Engineer: The target is the Fe-S metabolism protein SufE from Verrucomicrobiales: MDKRPNKFTELIHFFESLPENERRENLMLFAKKADKWVPDGEINYCIQDIRKDEHCTDEVGIFVNSTNDTISFRVSLGPKVQTLTRAIASILCEISEDEKIDHIQAIKKNDIQRIIGQELVRLRSQTVYYILERMQEALVNLKEK

The starting design is a 66-residue minibinder: MNYTRKELLKIRKELQDIGAKTARYIVALYDQGTGDSKIARKLKEALKEHYGVRAQIAEVEAALAQ

A model of the two together, with the target as the first chain:
Amino acid sequence: MDKRPNKFTELIHFFESLPENERRENLMLFAKKADKWVPDGEINYCIQDIRKDEHCTDEVGIFVNSTNDTISFRVSLGPKVQTLTRAIASILCEISEDEKIDHIQAIKKNDIQRIIGQELVRLRSQTVYYILERMQEALVNLKEK
Amino acid sequence: MNYTRKELLKIRKELQDIGAKTARYIVALYDQGTGDSKIARKLKEALKEHYGVRAQIAEVEAALAQ
């Protein structure tokens, strides 16, 4: 059973259909839109996980709200966070909005590889998967509350 | 029906330009918020057009390859 968000499957297929130059262009457009997903200072998020660790180039904050078994993510990304990572963060926030926890937990690293293409996967470090790992970790912590 | 190679190359270029524009429009719809039913409807229509244009490009490329 495919539990992934329908919006995510749709977006994977969209990126897979693009010529390589258009894929890169459109990933850059998502990276520029990452500011859309910054947390609102007036909101008390259920999870606020703000830290810098060995897997990232700067501070990353993962903010989660939960209502009626659906999830909303916001992210704060330090200025040194790489552009491709910003694109992935923006995409993951977009497709996760108002989704069920188990649908988000079904997302795999391979899904990210399908969006960015094998060329960028070979050239990039594991940091492109970092946001997914942090989001899924936050959801585990949310369930423990 | 009977397109020359020069005509096929022109048609391919036009379709490629439409495709690139459609792809950027789709990304702009995500930016406007797919939770809005009006935006979600536009996105569905734009994706249909996108895949239609990709199919037309494939047909032209097949004709060029003979």

Where does it sit?

Analyst: On a mostly helical face, where target Leu11, Phe14, Leu29 and Phe30 offer hydrophobic surface among polar residues such as Glu10, Ser17, Glu22 and Lys33. Both binder helices meet target Phe14. None of these binders has been made or tested; all structures and outcomes are computed.

Engineer: The first step is E45A, at a second-helix glutamate with no lasting target contact. Would dropping it mean missing a better binder?

Analyst: No, predicted binding is about the same, so the starting design stays. Alanine doesn't engage the target either, which probably explains the indifference.

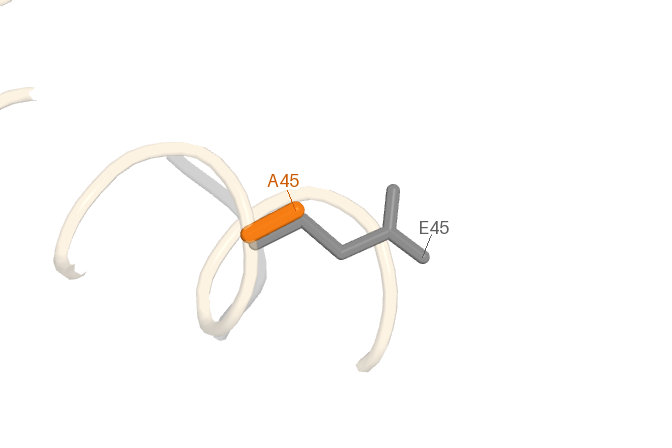
E45A has no target residue near enough to draw; close-ups show the old side chain in gray, the new in orange and target residues in blue. Here and below, any dashes link polar atoms that lie close in one sampled model; only those that persist from model to model count as bonds in the text.

Engineer: Binder Ala23, in the first helix, rests against target Phe14. Does A23L strengthen, weaken or preserve binding?

Analyst: It greatly weakens predicted binding, and the binder has no reliable placement. The likely reason is that alanine fills a tight space where leucine would push the helix away.

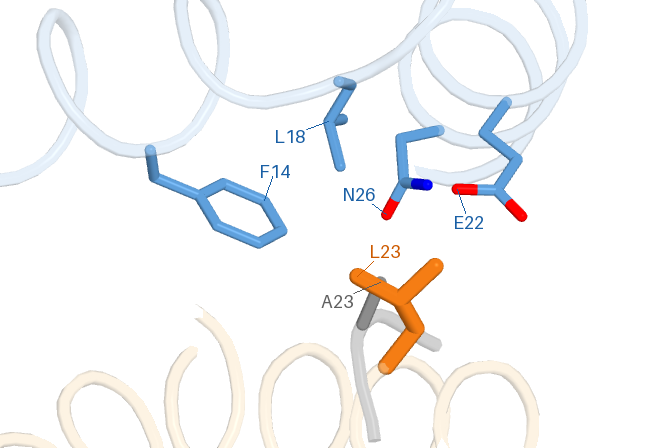
A23L with target Phe14, Leu18, Glu22 and Asn26.

Engineer: Binder His50, in the second helix, contacts target Phe14 and hydrogen-bonds to Ser17. Describe the change in predicted affinity from H50I.

Analyst: Predicted affinity falls. Isoleucine only grazes target Phe14 and Leu18 and cannot make the Ser17 bond, while binder Tyr51 loses its hydrogen bond to the target His13 backbone. The mutation seems to give up polar contact without gaining useful packing.

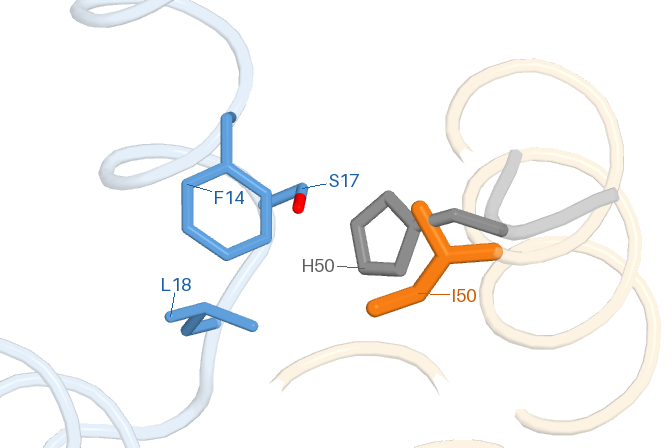
H50I with target Phe14, Ser17 and Leu18.

Engineer: Binder Ala20, in the first helix, just brushes target Glu22. Would I miss a better binder by skipping A20K?

Analyst: No, it is expected to bind about the same. Lysine lies against target Glu22 but forms no salt bridge, so the added contact may be worth little.

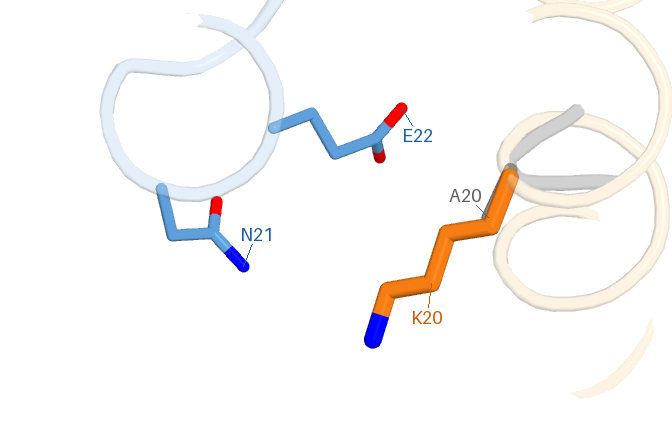
A20K with target Asn21 and Glu22.

Engineer: What is your estimate for L43Y? That second-helix leucine hardly reaches target Glu10.

Analyst: Binding is preserved, by this estimate. Tyrosine packs against and hydrogen-bonds to target Glu10, and binder Tyr30 gains contacts with target Ile95 and the Lys7 backbone. However, binder Leu47 comes off target Phe14, so gains and losses may cancel.

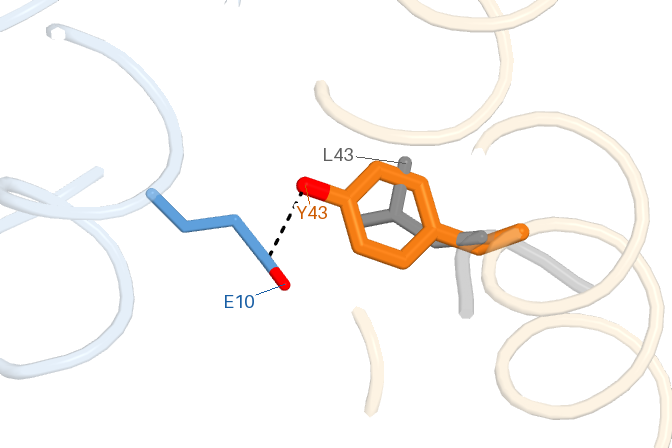
L43Y with target Glu10.

Engineer: Binder Arg54, in the second helix, leans on Pro19 in a target loop. How does predicted affinity respond to R54E?

Analyst: It falls sharply in the prediction. Glutamate contacts target Ser17 instead of Pro19. With target Glu22 in this region, reversing the charge plausibly turns attraction into repulsion.

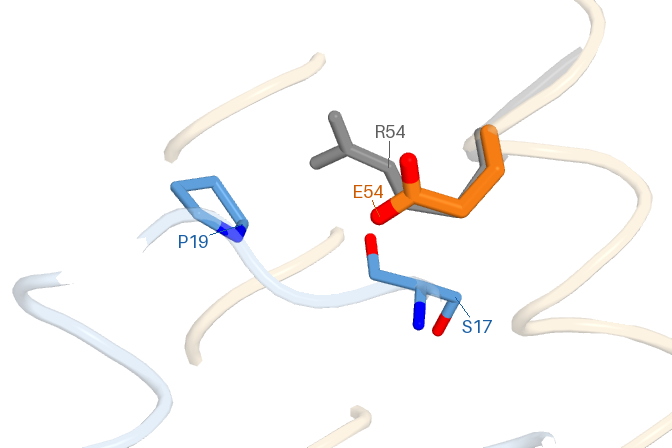
R54E with target Ser17 and Pro19.

Engineer: H50N replaces the histidine that touches target Phe14 and bonds to Ser17. I'm tempted to drop it. Would I miss anything?

Analyst: Yes, it is predicted to bind better and becomes the best design so far. Asparagine retains both interactions, while binder Tyr51 gains packing against target Phe14 and loses its bond to the His13 backbone. A smaller polar residue may let its neighbor settle against the ring without sacrificing the Ser17 bond.

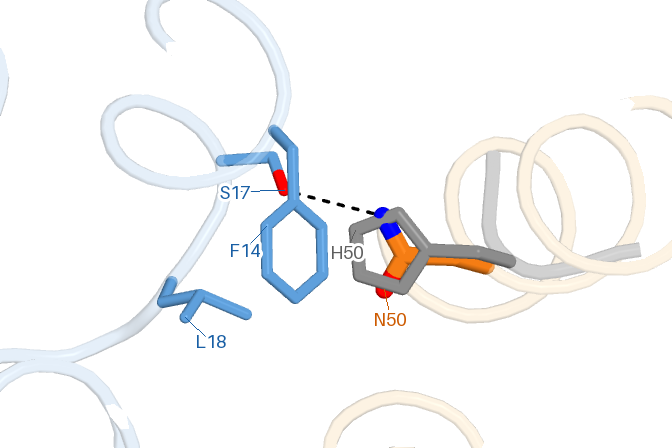
H50N with target Phe14, Ser17 and Leu18.

Engineer: With H50N carried forward, binder Asn50 holds those contacts to target Phe14 and Ser17. Does N50Y strengthen, weaken or preserve binding?

Analyst: It weakens it greatly, by this estimate. Tyrosine meets target Phe14 and Leu18 and bonds to the Ser17 backbone, and binder Arg54 gains contact with target Pro19. But binder Ala20 and Tyr51 lose their packing against target Glu22 and Phe14, respectively, and binder Tyr30 loses its bond to target Glu10. The bulky ring probably shifts the wider interface.

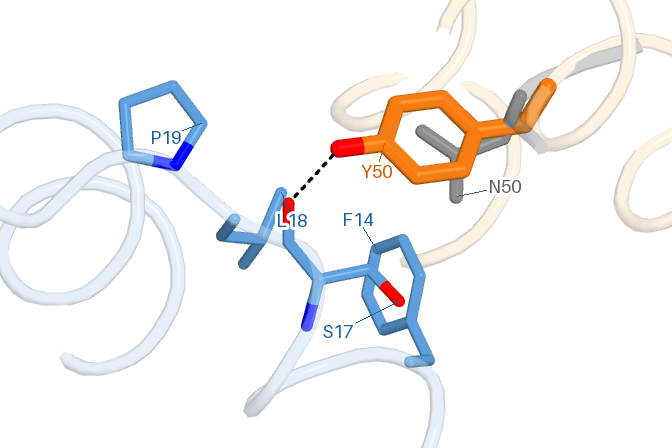
N50Y with target Phe14, Ser17, Leu18 and Pro19.

Engineer: Binder Tyr30, in the first helix, contacts target Leu11, Phe30 and Glu94, and hydrogen-bonds to Glu10 and, through its own backbone, Lys36. What does Y30R do to predicted affinity?

Analyst: Predicted affinity drops steeply. Arginine forms salt bridges with target Glu10 and Glu94 and still touches Leu11, but leaves target Phe30. Binder Asn50 also loses contact with target Phe14. Charge pairing apparently cannot replace the aromatic ring's fit.

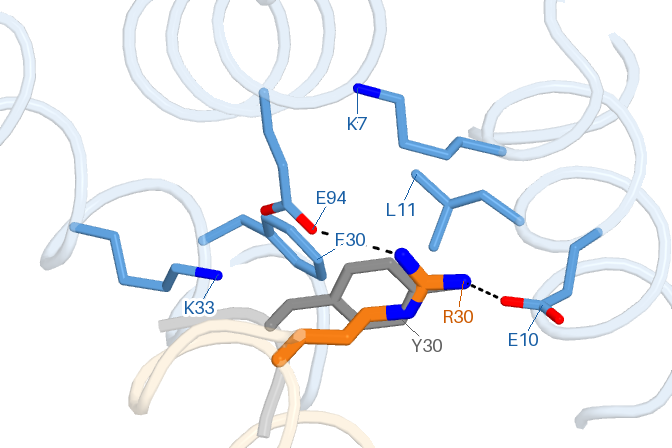
Y30R with target Lys7, Glu10, Leu11, Phe30, Lys33 and Glu94.

Engineer: Binder Val27, in the first helix, nestles among target Phe14, Asn26, Leu29 and Phe30. Would omitting V27E cost me a better binder?

Analyst: No, drop it. Predicted binding is far worse, and no dependable bound arrangement emerges. Burying a charge among these mostly hydrophobic residues would probably strip away its water without compensation.

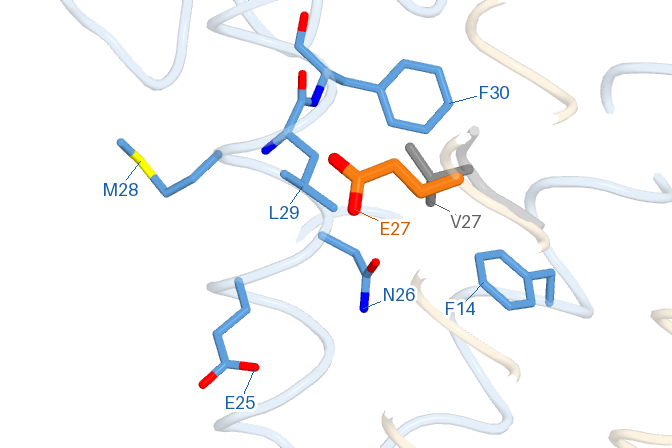
V27E laid onto the earlier design's pose, with target residues including Phe14, Asn26, Leu29 and Phe30.

Engineer: What is your estimate for V27I, replacing that valine in the same target pocket?

Analyst: Predicted binding weakens, though less than with glutamate. Isoleucine touches the same residues, and binder Tyr51 gains contact with target His13, so the contacts don't explain the decline. The pocket may be too snug for another carbon.

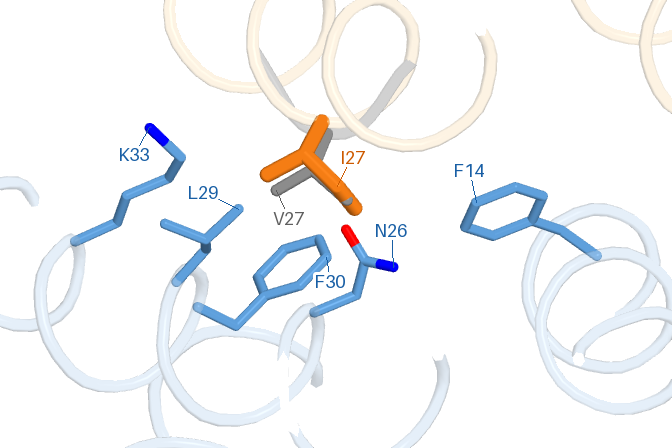
V27I with target Phe14, Asn26, Leu29, Phe30 and Lys33.

Engineer: Binder Asp31, in the first helix, packs and forms a salt bridge with target Lys33, while its backbone bonds to target Lys36. Describe the predicted effect of D31L.

Analyst: Predicted affinity rises, so D31L joins H50N in the best design so far. Leucine gives up the salt bridge, keeps the other contacts and reaches target Phe30. Covering that ring and the hydrocarbon stem of Lys33 likely outweighs the charge pair.

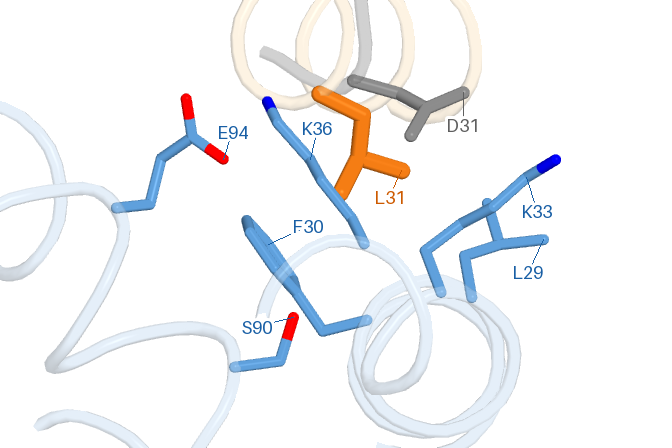
D31L with target Leu29, Phe30, Lys33, Lys36, Ser90 and Glu94.

Engineer: Binder Tyr51, in the second helix, lies against target Phe14 and Ser17 and bonds to the Phe14 backbone. Would dropping Y51N mean missing a better binder?

Analyst: No, modelled binding is about the same. Yet asparagine makes no persistent contact, binder Arg24 leaves target Leu29, and binder Tyr30 trades its bond to target Glu10 for one to the Lys7 backbone. The contacts don't explain why these losses cost so little.

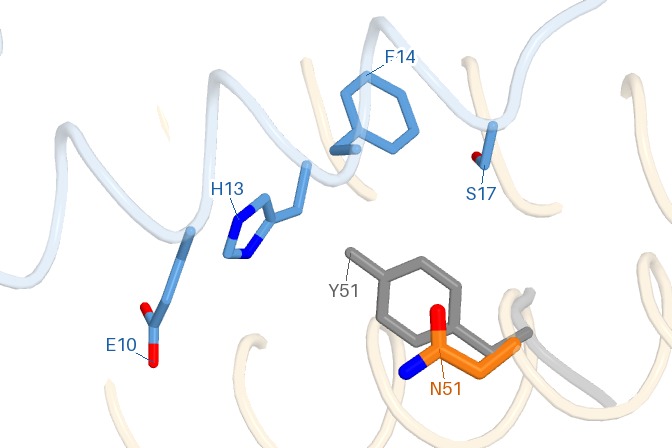
Y51N with target Glu10, His13, Phe14 and Ser17.

Engineer: Thr34, in the binder's loop, skims target Lys7. Does T34A strengthen, weaken or preserve binding?

Analyst: It preserves it, by this estimate. Alanine brushes target Lys7 and Glu94, and binder Tyr30 gains a bond to the target Lys7 backbone. This position seems peripheral, and threonine stays.

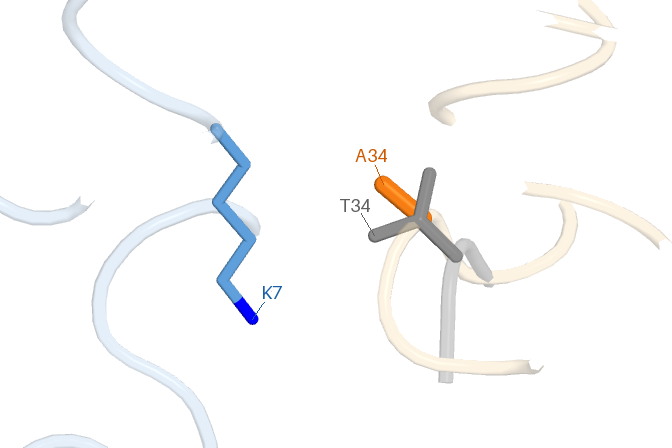
T34A with target Lys7.

Engineer: Binder Arg24, in the first helix, lies along target Glu25 and Leu29 and forms a salt bridge with Glu25. How does R24I change predicted affinity?

Analyst: Predicted affinity holds steady. Isoleucine keeps only the contact with target Leu29, suggesting that the salt bridge adds little, perhaps because water competes for both charges.

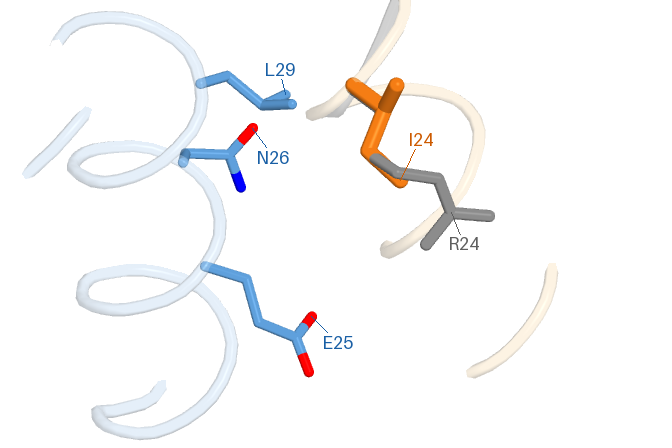
R24I with target Glu25, Asn26 and Leu29.

Engineer: Binder Gln32, late in the first helix, has a glancing contact with target Lys36. Would I miss anything by leaving out Q32M?

Analyst: No, expected binding is much the same. Methionine finds no stable contact, so this side chain probably lies outside the working interface.

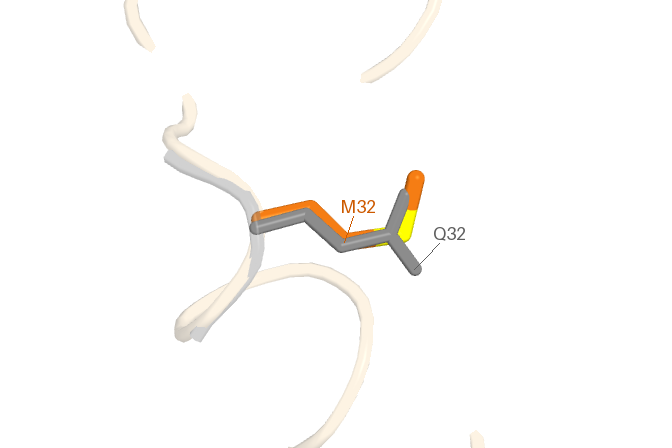
Q32M, with no target residue near enough to draw.

Engineer: In the best design so far, binder Ala20 rests against target Glu22. What is your estimate for A20R?

Analyst: Predicted binding is preserved. Arginine also lies against target Glu22, while binder Arg24 loses its packing and salt bridge with target Glu25. As with lysine, a long, positive side chain seems tolerated here without adding much.

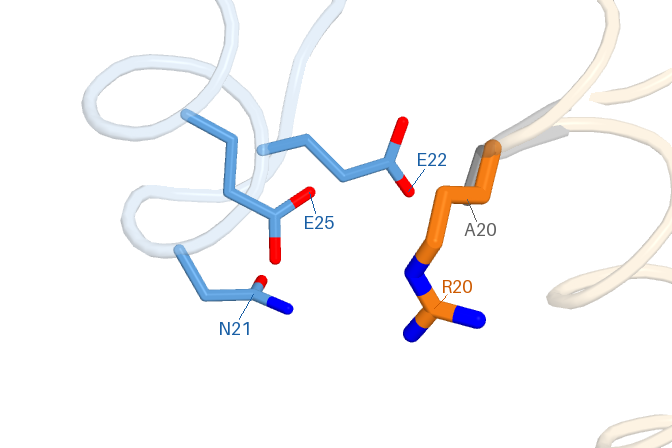
A20R with target Asn21, Glu22 and Glu25.

Engineer: This step is L43I, at the binder leucine that grazes target Glu10. Describe the change in predicted affinity.

Analyst: Predicted affinity stays level, and isoleucine likewise only grazes Glu10. Binder Leu31 reaches target Leu29, binder Thr34 bonds to target Lys7, and binder Lys44 pairs with target Glu10, while binder Arg24 leaves target Leu29. These rearrangements apparently bring no net benefit.

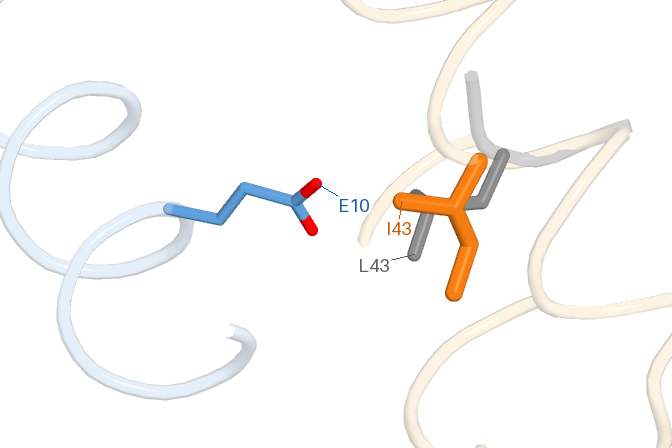
L43I with target Glu10.

Engineer: Which design is best overall?

Analyst: H50N/D31L, which has a confidently modelled interface and is predicted to bind far better than the start: MNYTRKELLKIRKELQDIGAKTARYIVALYLQGTGDSKIARKLKEALKENYGVRAQIAEVEAALAQ

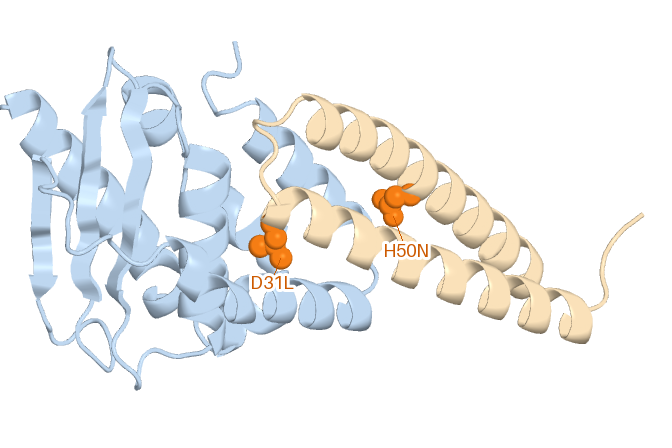
The final complex, with the target in pale blue, the binder in pale orange and the H50N/D31L side chains as orange spheres.

Engineer: So what does this target want from a binder?

Analyst: The predictions favor a close hydrophobic fit around target Phe14 and Phe30. On the binder's first helix, that means a small alanine at 23, valine at 27, aromatic tyrosine at 30 and leucine at 31. Binder Ile26 and Leu47 also cover target Phe14, though no mutation probes their importance.

On the second helix, they favor a compact polar residue at 50, with asparagine bonding to target Ser17, and retaining Arg54, which forms a salt bridge with target Glu22 in the final model. Binder positions 20, 24, 32, 34, 43, 45 and 51 accept the substitutions tried without clear gain.

They argue against extra bulk at binder positions 23 and 27, isoleucine or tyrosine at 50, negative charge at 27 or 54, and trading the ring at 30 for salt bridges.